# Changing a minibinder against a Flavobacterium DUF6265 protein

The target is a DUF6265 domain-containing protein from Flavobacterium, and the binder is a helical minibinder of 93 residues.

Target sequence: MKRLTLLLIISIFFSCKKTEDTTVQKVETNKTEFDWLVGNWIRKNDQDGKQTFERWEKKSNTEFIGIGYTLLEKDTVWKENVRLSKTDTLWEFAVTGKEDTQPTVFKLSKVDERSFVFENNLNEFPKRIEYTNKGNAFSAVVSGDGMTIPFEFEKEN

Starting binder: SSDEQLRLMIKRLRKILEEAKKAKEAGDEAKFAKERKRFAKAAHQALAFMSSSETDKELIREVAELLEEAQELFPGEPIFRTIYYLIGTLAKQ

Predicted complex (target, then binder):
Amino acid sequence: MKRLTLLLIISIFFSCKKTEDTTVQKVETNKTEFDWLVGNWIRKNDQDGKQTFERWEKKSNTEFIGIGYTLLEKDTVWKENVRLSKTDTLWEFAVTGKEDTQPTVFKLSKVDERSFVFENNLNEFPKRIEYTNKGNAFSAVVSGDGMTIPFEFEKEN
Amino acid sequence: SSDEQLRLMIKRLRKILEEAKKAKEAGDEAKFAKERKRFAKAAHQALAFMSSSETDKELIREVAELLEEAQELFPGEPIFRTIYYLIGTLAKQ
Repeated sequence: MKRLTLLLIISIFFSCKKTEDTTVQKVETNKTEFDWLVGNWIRKNDQDGKQTFERWEKKSNTEFIGIGYTLLEKDTVWKENVRLSKTDTLWEFAVTGKEDTQPTVFKLSKVDERSFVFENNLNEFPKRIEYTNKGNAFSAVVSGDGMTIPFEFEKEN
Repeated sequence: SSDEQLRLMIKRLRKILEEAKKAKEAGDEAKFAKERKRFAKAAHQALAFMSSSETDKELIREVAELLEEAQELFPGEPIFRTIYYLIGTLAKQ
């Protein structure tokens, strides 16, 4: 009886499903659809003597920093910096190569628990970037204008 | 097919070189520098594609020839020699 009244709670359905309050706590939280990307990754199918890496770090719930680079016999022969960040309501994937004075910015077009897609239809190539989480591996596919380049990465131990 | 895709990449590389040559002839240094950067990116993308896909060796050799032209057109740019070397190792497999 007593409790029931309180149950009234009504709030009940509130409290029980505090899920929504805890939306807030999505905080925990501090989880994003990109959290799986954090870590050090090595490309599986490089040529002999060549190794390509992607390293990702989470700066906040709205910012991740990536770096992609290729070594040939200990020398860095290619490097790109990536900033994956949310400034208002939309995530952006901003790629800057060594000689770029400005980033090339791709906007989020699709995301779910396992994959995400960023697009820029004004860019010459690629126009589309897709990452797919495979657990201790991921694939990245860049495409546009009938061209597709796949990359396969595994988690570096 | 992978060969059809590589032919598209080759076509893009040729177009960039043509635009760079036109810019050089016109004395347009800003455009020339822009085309150099475009070529480097496109060449790196073609290398990545050829590394991940089985393609006709003759097409790989066409890309290598474009890198030879780029080394002459853009002297003092070691990236083109590096890409040319890497493409060469693919063509021998």

The target's site combines strands bearing hydrophobic side chains, including Leu72, Trp78, Met147 and Ile149, with loops carrying Gln47, Phe125 and the acidic Glu99, Asp100 and Glu124. All structures and binding effects here are computed predictions, not measurements. Each variant is made from, and compared with, the best design so far, called the incumbent.

## L8G+Q45P

Problem: Binder Leu8, in helix 1, touches target Gly146 and Met147. Binder Gln45, in helix 2, lies against target Phe125 and Ile149 and hydrogen-bonds to the Phe125 backbone. Should L8G+Q45P be avoided?

Solution: Yes, predicted binding drops sharply, and no reliable pose emerges. Glycine removes a side chain and both new residues tend to destabilize helices, so either could be responsible.

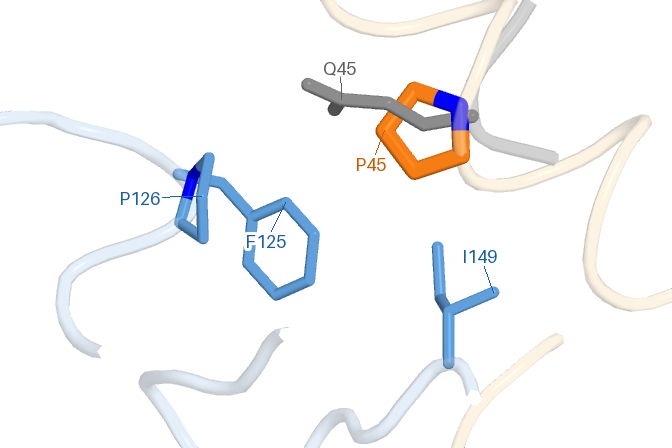
Q45P laid onto the earlier pose near target Phe125 and Ile149, with the old side chain gray, the new one orange and target residues blue. Throughout, dashed lines are the polar contacts of just the one model drawn; a bond that most other predictions lack is treated as absent in the text.

## T82I

Problem: Binder Thr82, in helix 4, rests against target Val77. Should I expect T82I to boost binding?

Solution: No, expect a decline. Ile82 still meets Val77, but the binder shifts, and among other rearrangements its Met9 loses target Ile149. The larger side chain may not fit the original seating.

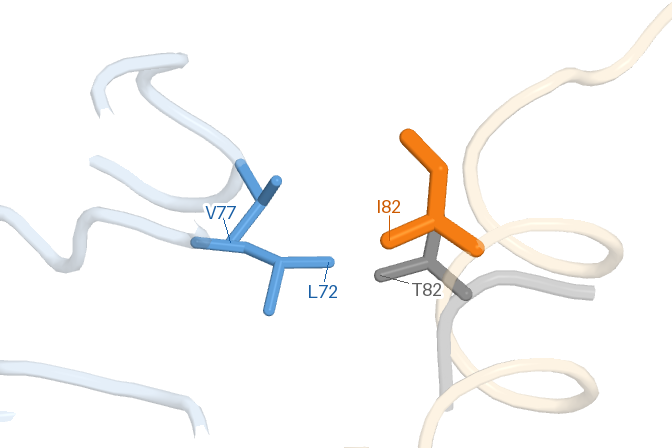
T82I beside target Leu72 and Val77.

## L8Y+A40P

Problem: Binder Leu8 contacts target Gly146 and Met147, while binder Ala40, in helix 2, grazes target Trp78. Hypothetically, would L8Y+A40P make binding worse or better?

Solution: Far worse, by prediction, with no dependable placement of the binder. Proline may disrupt helix 2, though its effect cannot be separated from the tyrosine's.

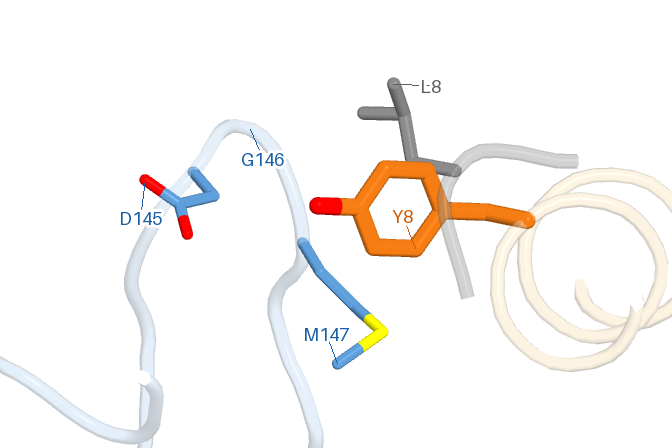
L8Y near target Asp145, Gly146 and Met147.

## Q5F

Problem: Binder Gln5, in helix 1, hydrogen-bonds to the backbone of target Thr148. Does Q5F affect binding?

Solution: It seems to: modelled binding weakens greatly, and the pose becomes uncertain. Phenylalanine's side chain cannot make that hydrogen bond, which may help anchor helix 1.

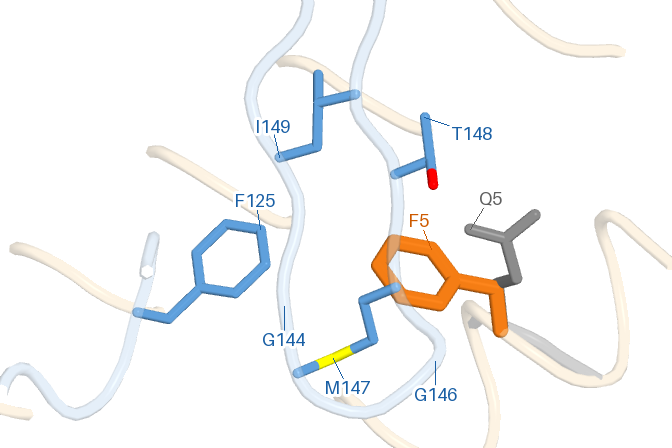
Q5F laid onto the earlier pose near target Met147, Thr148 and Ile149.

## K37R+L90Q

Problem: Binder Lys37, in helix 2, touches target Glu99 and hydrogen-bonds to its backbone. Binder Leu90, in helix 4, meets target Gln47. Should K37R+L90Q be avoided?

Solution: Yes, predicted binding falls steeply, leaving no trustworthy pose. Arginine keeps the charge but alters the shape, and glutamine gives up nonpolar surface; either might matter.

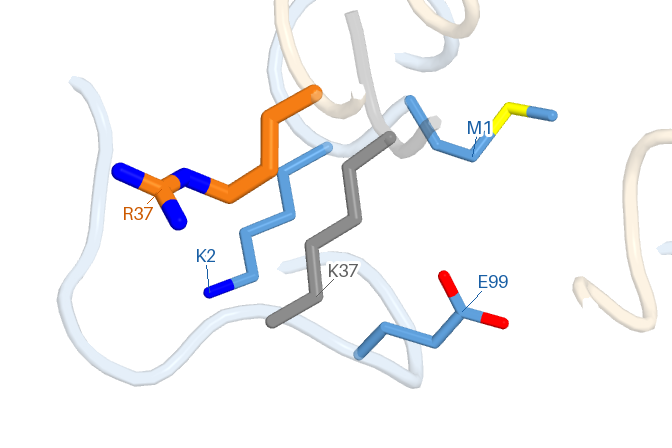
K37R with target Met1, Lys2 and Glu99.

## Q45E

Problem: Binder Gln45 sits against target Phe125 and Ile149, hydrogen-bonding to the former's backbone. Should I expect Q45E to boost binding?

Solution: No, expect a large decline. No convincing complex forms in the model. Glutamate is nearly the same shape as glutamine, so the likely cost is burying a negative charge against hydrophobic residues.

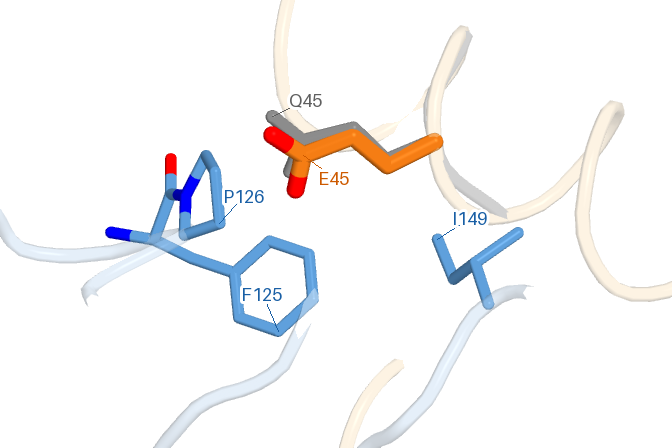
Q45E laid onto the earlier pose near target Phe125, Pro126 and Ile149.

## L86Y

Problem: Binder Leu86, in helix 4, touches target Lys50 and Leu72, and its backbone hydrogen-bonds to target Gln47. Hypothetically, would L86Y make binding worse or better?

Solution: Better, by prediction, and this variant becomes the incumbent. Tyr86 keeps the Lys50 and Leu72 contacts, although it and binder Thr89 lose their hydrogen bonds to Gln47. Binder Arg12 gains a salt bridge to target Asp145, and binder His44 and Leu47 reach target Thr70 and Lys50, respectively. The benefit may come from these scattered adjustments.

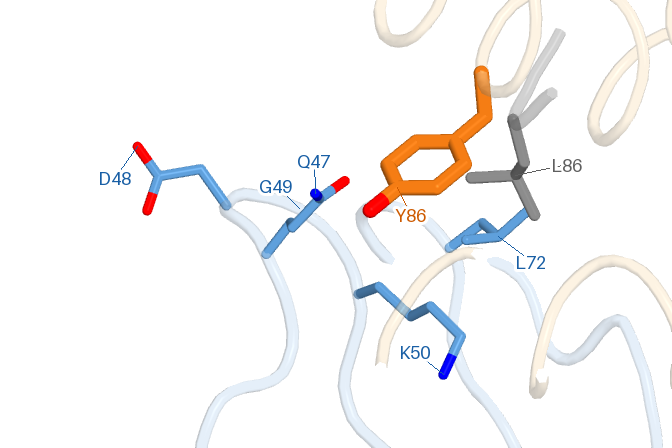
L86Y among target Gln47, Lys50 and Leu72.

## Q45N

Problem: Binder Gln45 retains its hydrogen bond to the target Phe125 backbone and its contacts with Phe125 and Ile149. Does Q45N affect binding?

Solution: It doesn't appear to: predicted binding is about the same, and the incumbent stays. Asn45 touches both residues without the hydrogen bond. Elsewhere, binder Ser52 gains a bond to target Arg43, while polar links to target Glu124 and Glu99 lapse. A neutral side chain that fits may matter more here than the hydrogen bond.

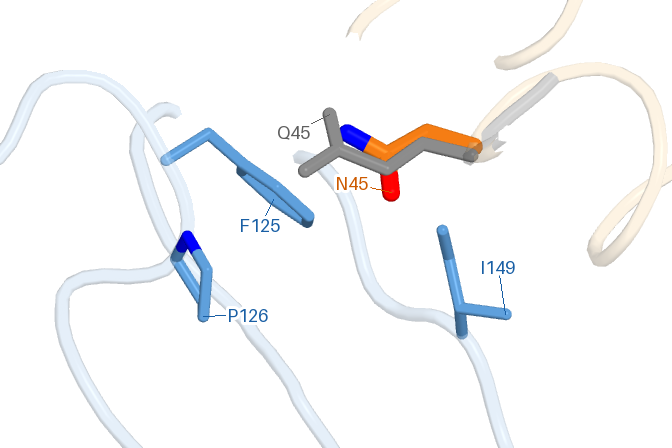
Q45N beside target Phe125, Pro126 and Ile149.

## A40W+F49M

Problem: In helix 2, binder Ala40 only brushes target Trp78, and binder Phe49 leans on target Ile149. Should A40W+F49M be avoided?

Solution: Yes, computed binding drops heavily, with no well-defined pose. Tryptophan may be too bulky for the gap, or methionine may poorly replace the aromatic ring.

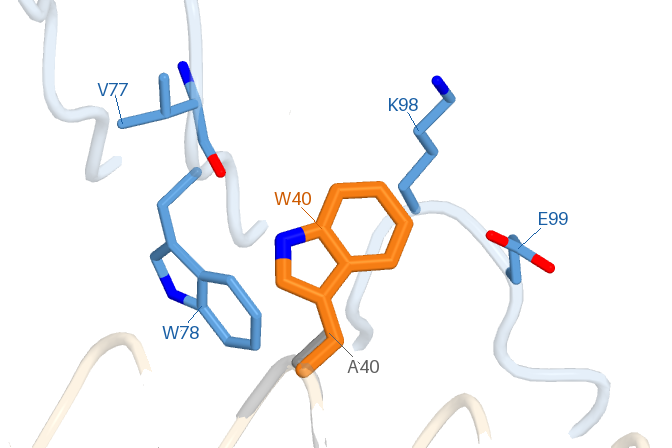
A40W laid onto the earlier pose near target Val77, Trp78 and Glu99.

## L8F+K41I

Problem: Binder Leu8 touches target Met147, and binder Lys41, in helix 2, lies along target Trp78. Should I expect L8F+K41I to boost binding?

Solution: No, expect a steep decline. Both new residues keep those partners, but the binder moves. Despite some fresh contacts, its Met9 and Gln45 lose target Ile149. Added bulk at position 8 or lost charge near the acidic loop could explain this.

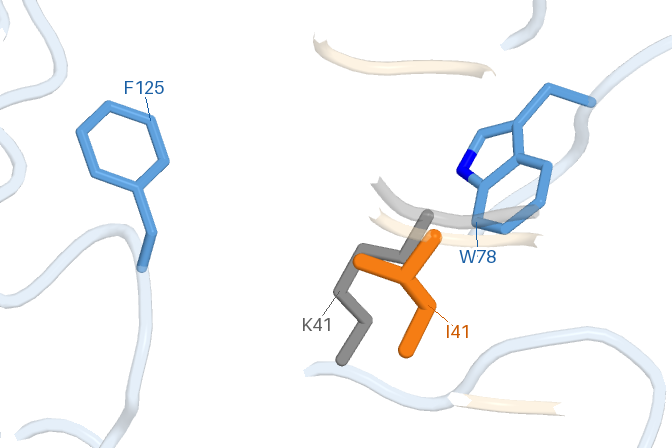
K41I with target Trp78 and Phe125.

## Q5R+K41P

Problem: Binder Gln5 bonds to the target Thr148 backbone, and binder Lys41 contacts target Trp78. Hypothetically, would Q5R+K41P make binding worse or better?

Solution: Much worse in the prediction, which cannot place the binder reliably. Proline within helix 2 is a plausible cause, as is disturbing the Thr148 hydrogen bond.

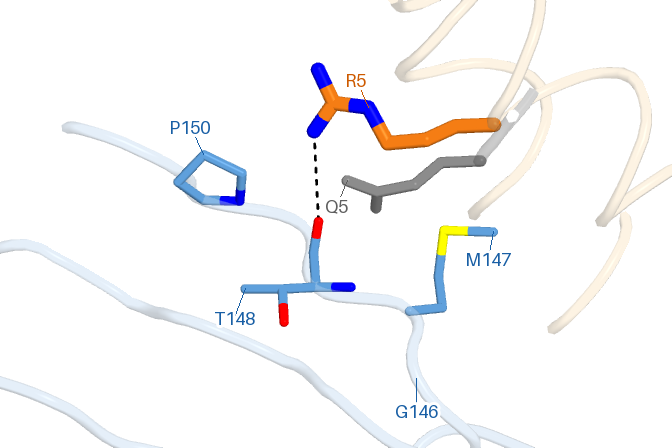
Q5R near target Met147, Thr148 and Pro150.

## L8V+R12M

Problem: In helix 1, binder Leu8 meets target Met147, and binder Arg12 forms salt bridges with target Glu124 and Asp145. Does L8V+R12M affect binding?

Solution: It seems to: predicted binding weakens severely. The pose shifts, and neither new residue holds a lasting contact. Valine is shorter and methionine uncharged, so together they probably loosen the hold of helix 1.

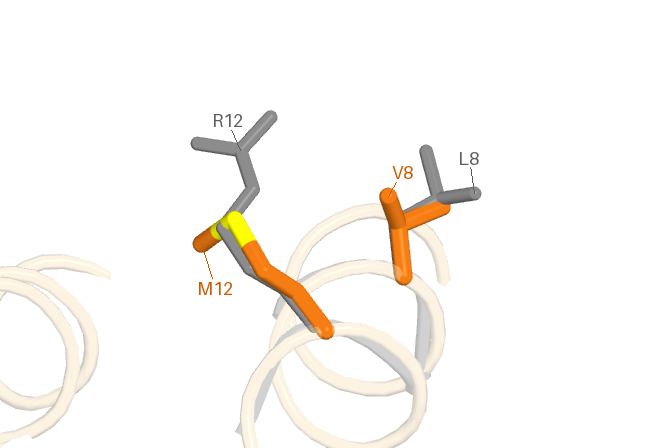
L8V+R12M, with the old binder laid onto the new pose and no target residue close enough to draw.

## I79Q+Y86L

Problem: In helix 4, binder Ile79 touches target Val77, and binder Tyr86 touches target Lys50 and Leu72. Should I79Q+Y86L be avoided?

Solution: Yes, modelled binding drops sharply. In a shifted pose, Gln79 hydrogen-bonds to target Glu99 and Leu86 keeps only Leu72. Losing a hydrophobic contact at position 79 may unseat the helix, but this variant does not isolate that change.

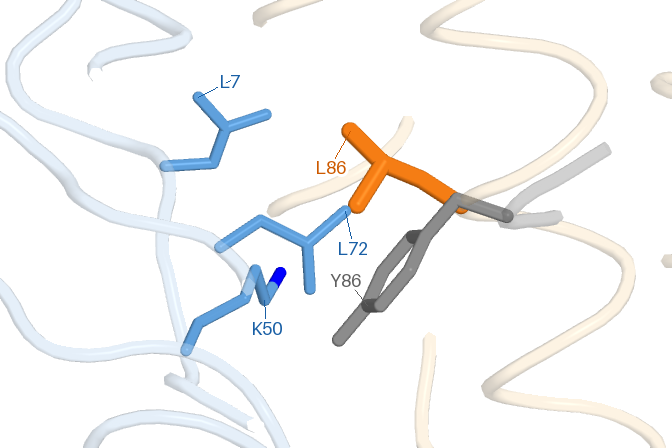
Y86L near target Leu7, Lys50 and Leu72, with the old binder laid onto the new pose.

## F49K+S51E

Problem: Binder Phe49 contacts target Ile149. Binder Ser51, also in helix 2, hydrogen-bonds to target Arg43 and touches target Lys50. Should I expect F49K+S51E to boost binding?

Solution: No, expect a major decline. The binder adopts a different pose in which neither residue steadily engages the target. Lysine probably suits the hydrophobic patch poorly, and glutamate may be too large for serine's place.

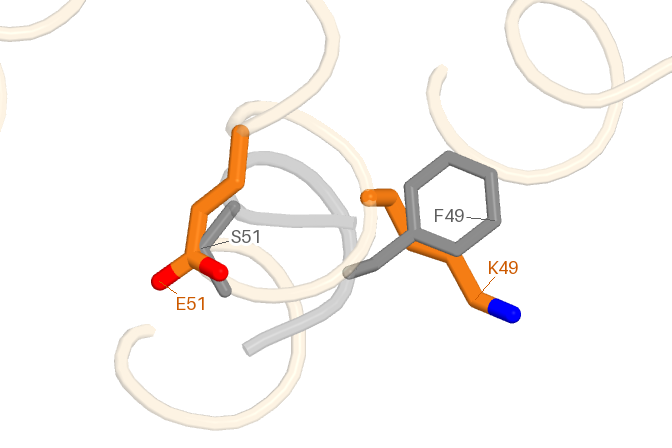
F49K+S51E, with the old binder laid onto the new pose and no target residue near enough to show.

## M9F+K41R

Problem: Binder Met9, in helix 1, lies against target Met147 and Ile149, and binder Lys41 against target Trp78. Hypothetically, would M9F+K41R make binding worse or better?

Solution: Better, by prediction, so both changes join Tyr86 in the incumbent. Phe9 keeps methionine's partners and adds target Phe125. Arg41 stays on Trp78 and forms salt bridges with target Glu80 and Asp100. Fuller hydrophobic packing and charge pairing plausibly outweigh the lost bridge from binder Arg12 to target Asp145, though neither change can be credited alone.

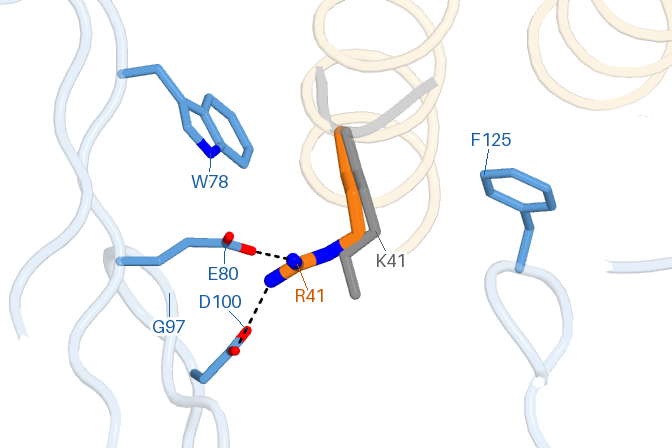
K41R among target Trp78, Glu80 and Asp100.

## Y86L

Problem: In this incumbent, binder Tyr86 touches and hydrogen-bonds to target Gln47. Does Y86L affect binding?

Solution: It seems to: predicted binding improves, and the change is kept. Leu86 contacts target Gln47 and Lys50 and bonds to Gln47 through its backbone. Binder Ser51 also gains a hydrogen bond to Gln47. Since tyrosine was favored earlier, the preference apparently depends on the rest of the interface; the contacts do not fully explain the reversal.

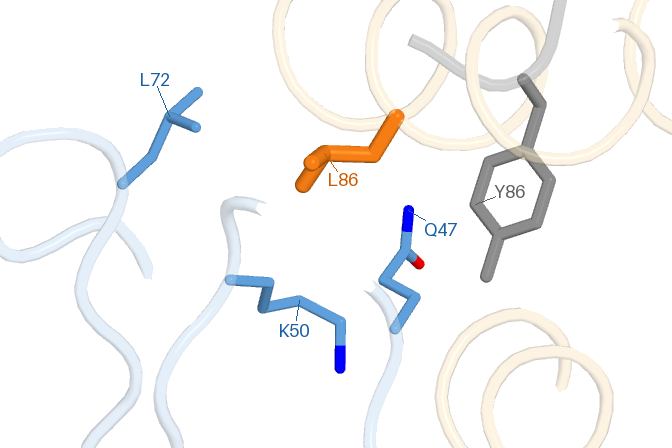
Y86L near target Gln47, Lys50 and Leu72, with the old binder laid onto the new pose.

## What this target wants from a binder

The best design overall is the starting binder with M9F+K41R, position 86 having returned to leucine. It is predicted to bind far better than the start, with a confidently modelled interface.

Final binder: SSDEQLRLFIKRLRKILEEAKKAKEAGDEAKFAKERKRFARAAHQALAFMSSSETDKELIREVAELLEEAQELFPGEPIFRTIYYLIGTLAKQ

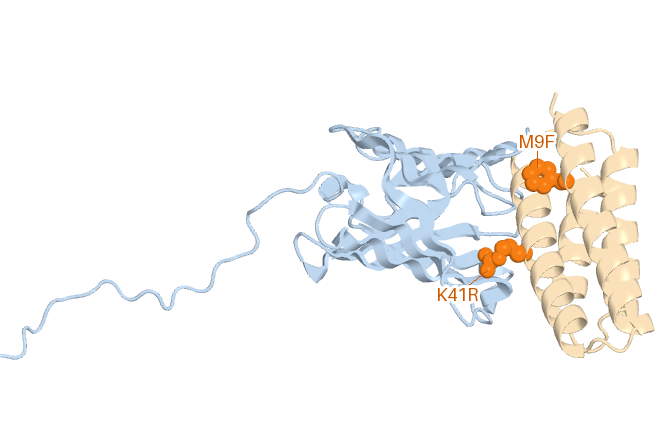
The final complex, with the target pale blue, the binder pale orange and the M9F+K41R side chains as orange spheres.

The predictions favor hydrophobic binder residues over the target's Phe125, Met147 and Ile149 patch: Leu8, Phe9 and Phe49. Beside them, they favor a neutral amide at binder position 45, and Gln5 bonded to the target Thr148 backbone. Positive side chains suit the target's acidic residues, as with binder Arg41, which lies on Trp78 while pairing with Glu80 and Asp100. In helix 4, the favored design keeps Ile79 and Thr82, while the choice of leucine or tyrosine at 86 depends on context.

The predictions argue against phenylalanine at binder position 5, glutamate at 45 and isoleucine at 82. With less certainty, because the changes came in pairs, they also disfavor prolines in helix 2, great bulk at 40, loss of positive charge at 12 or 41, and polar or charged replacements at 49 and 79.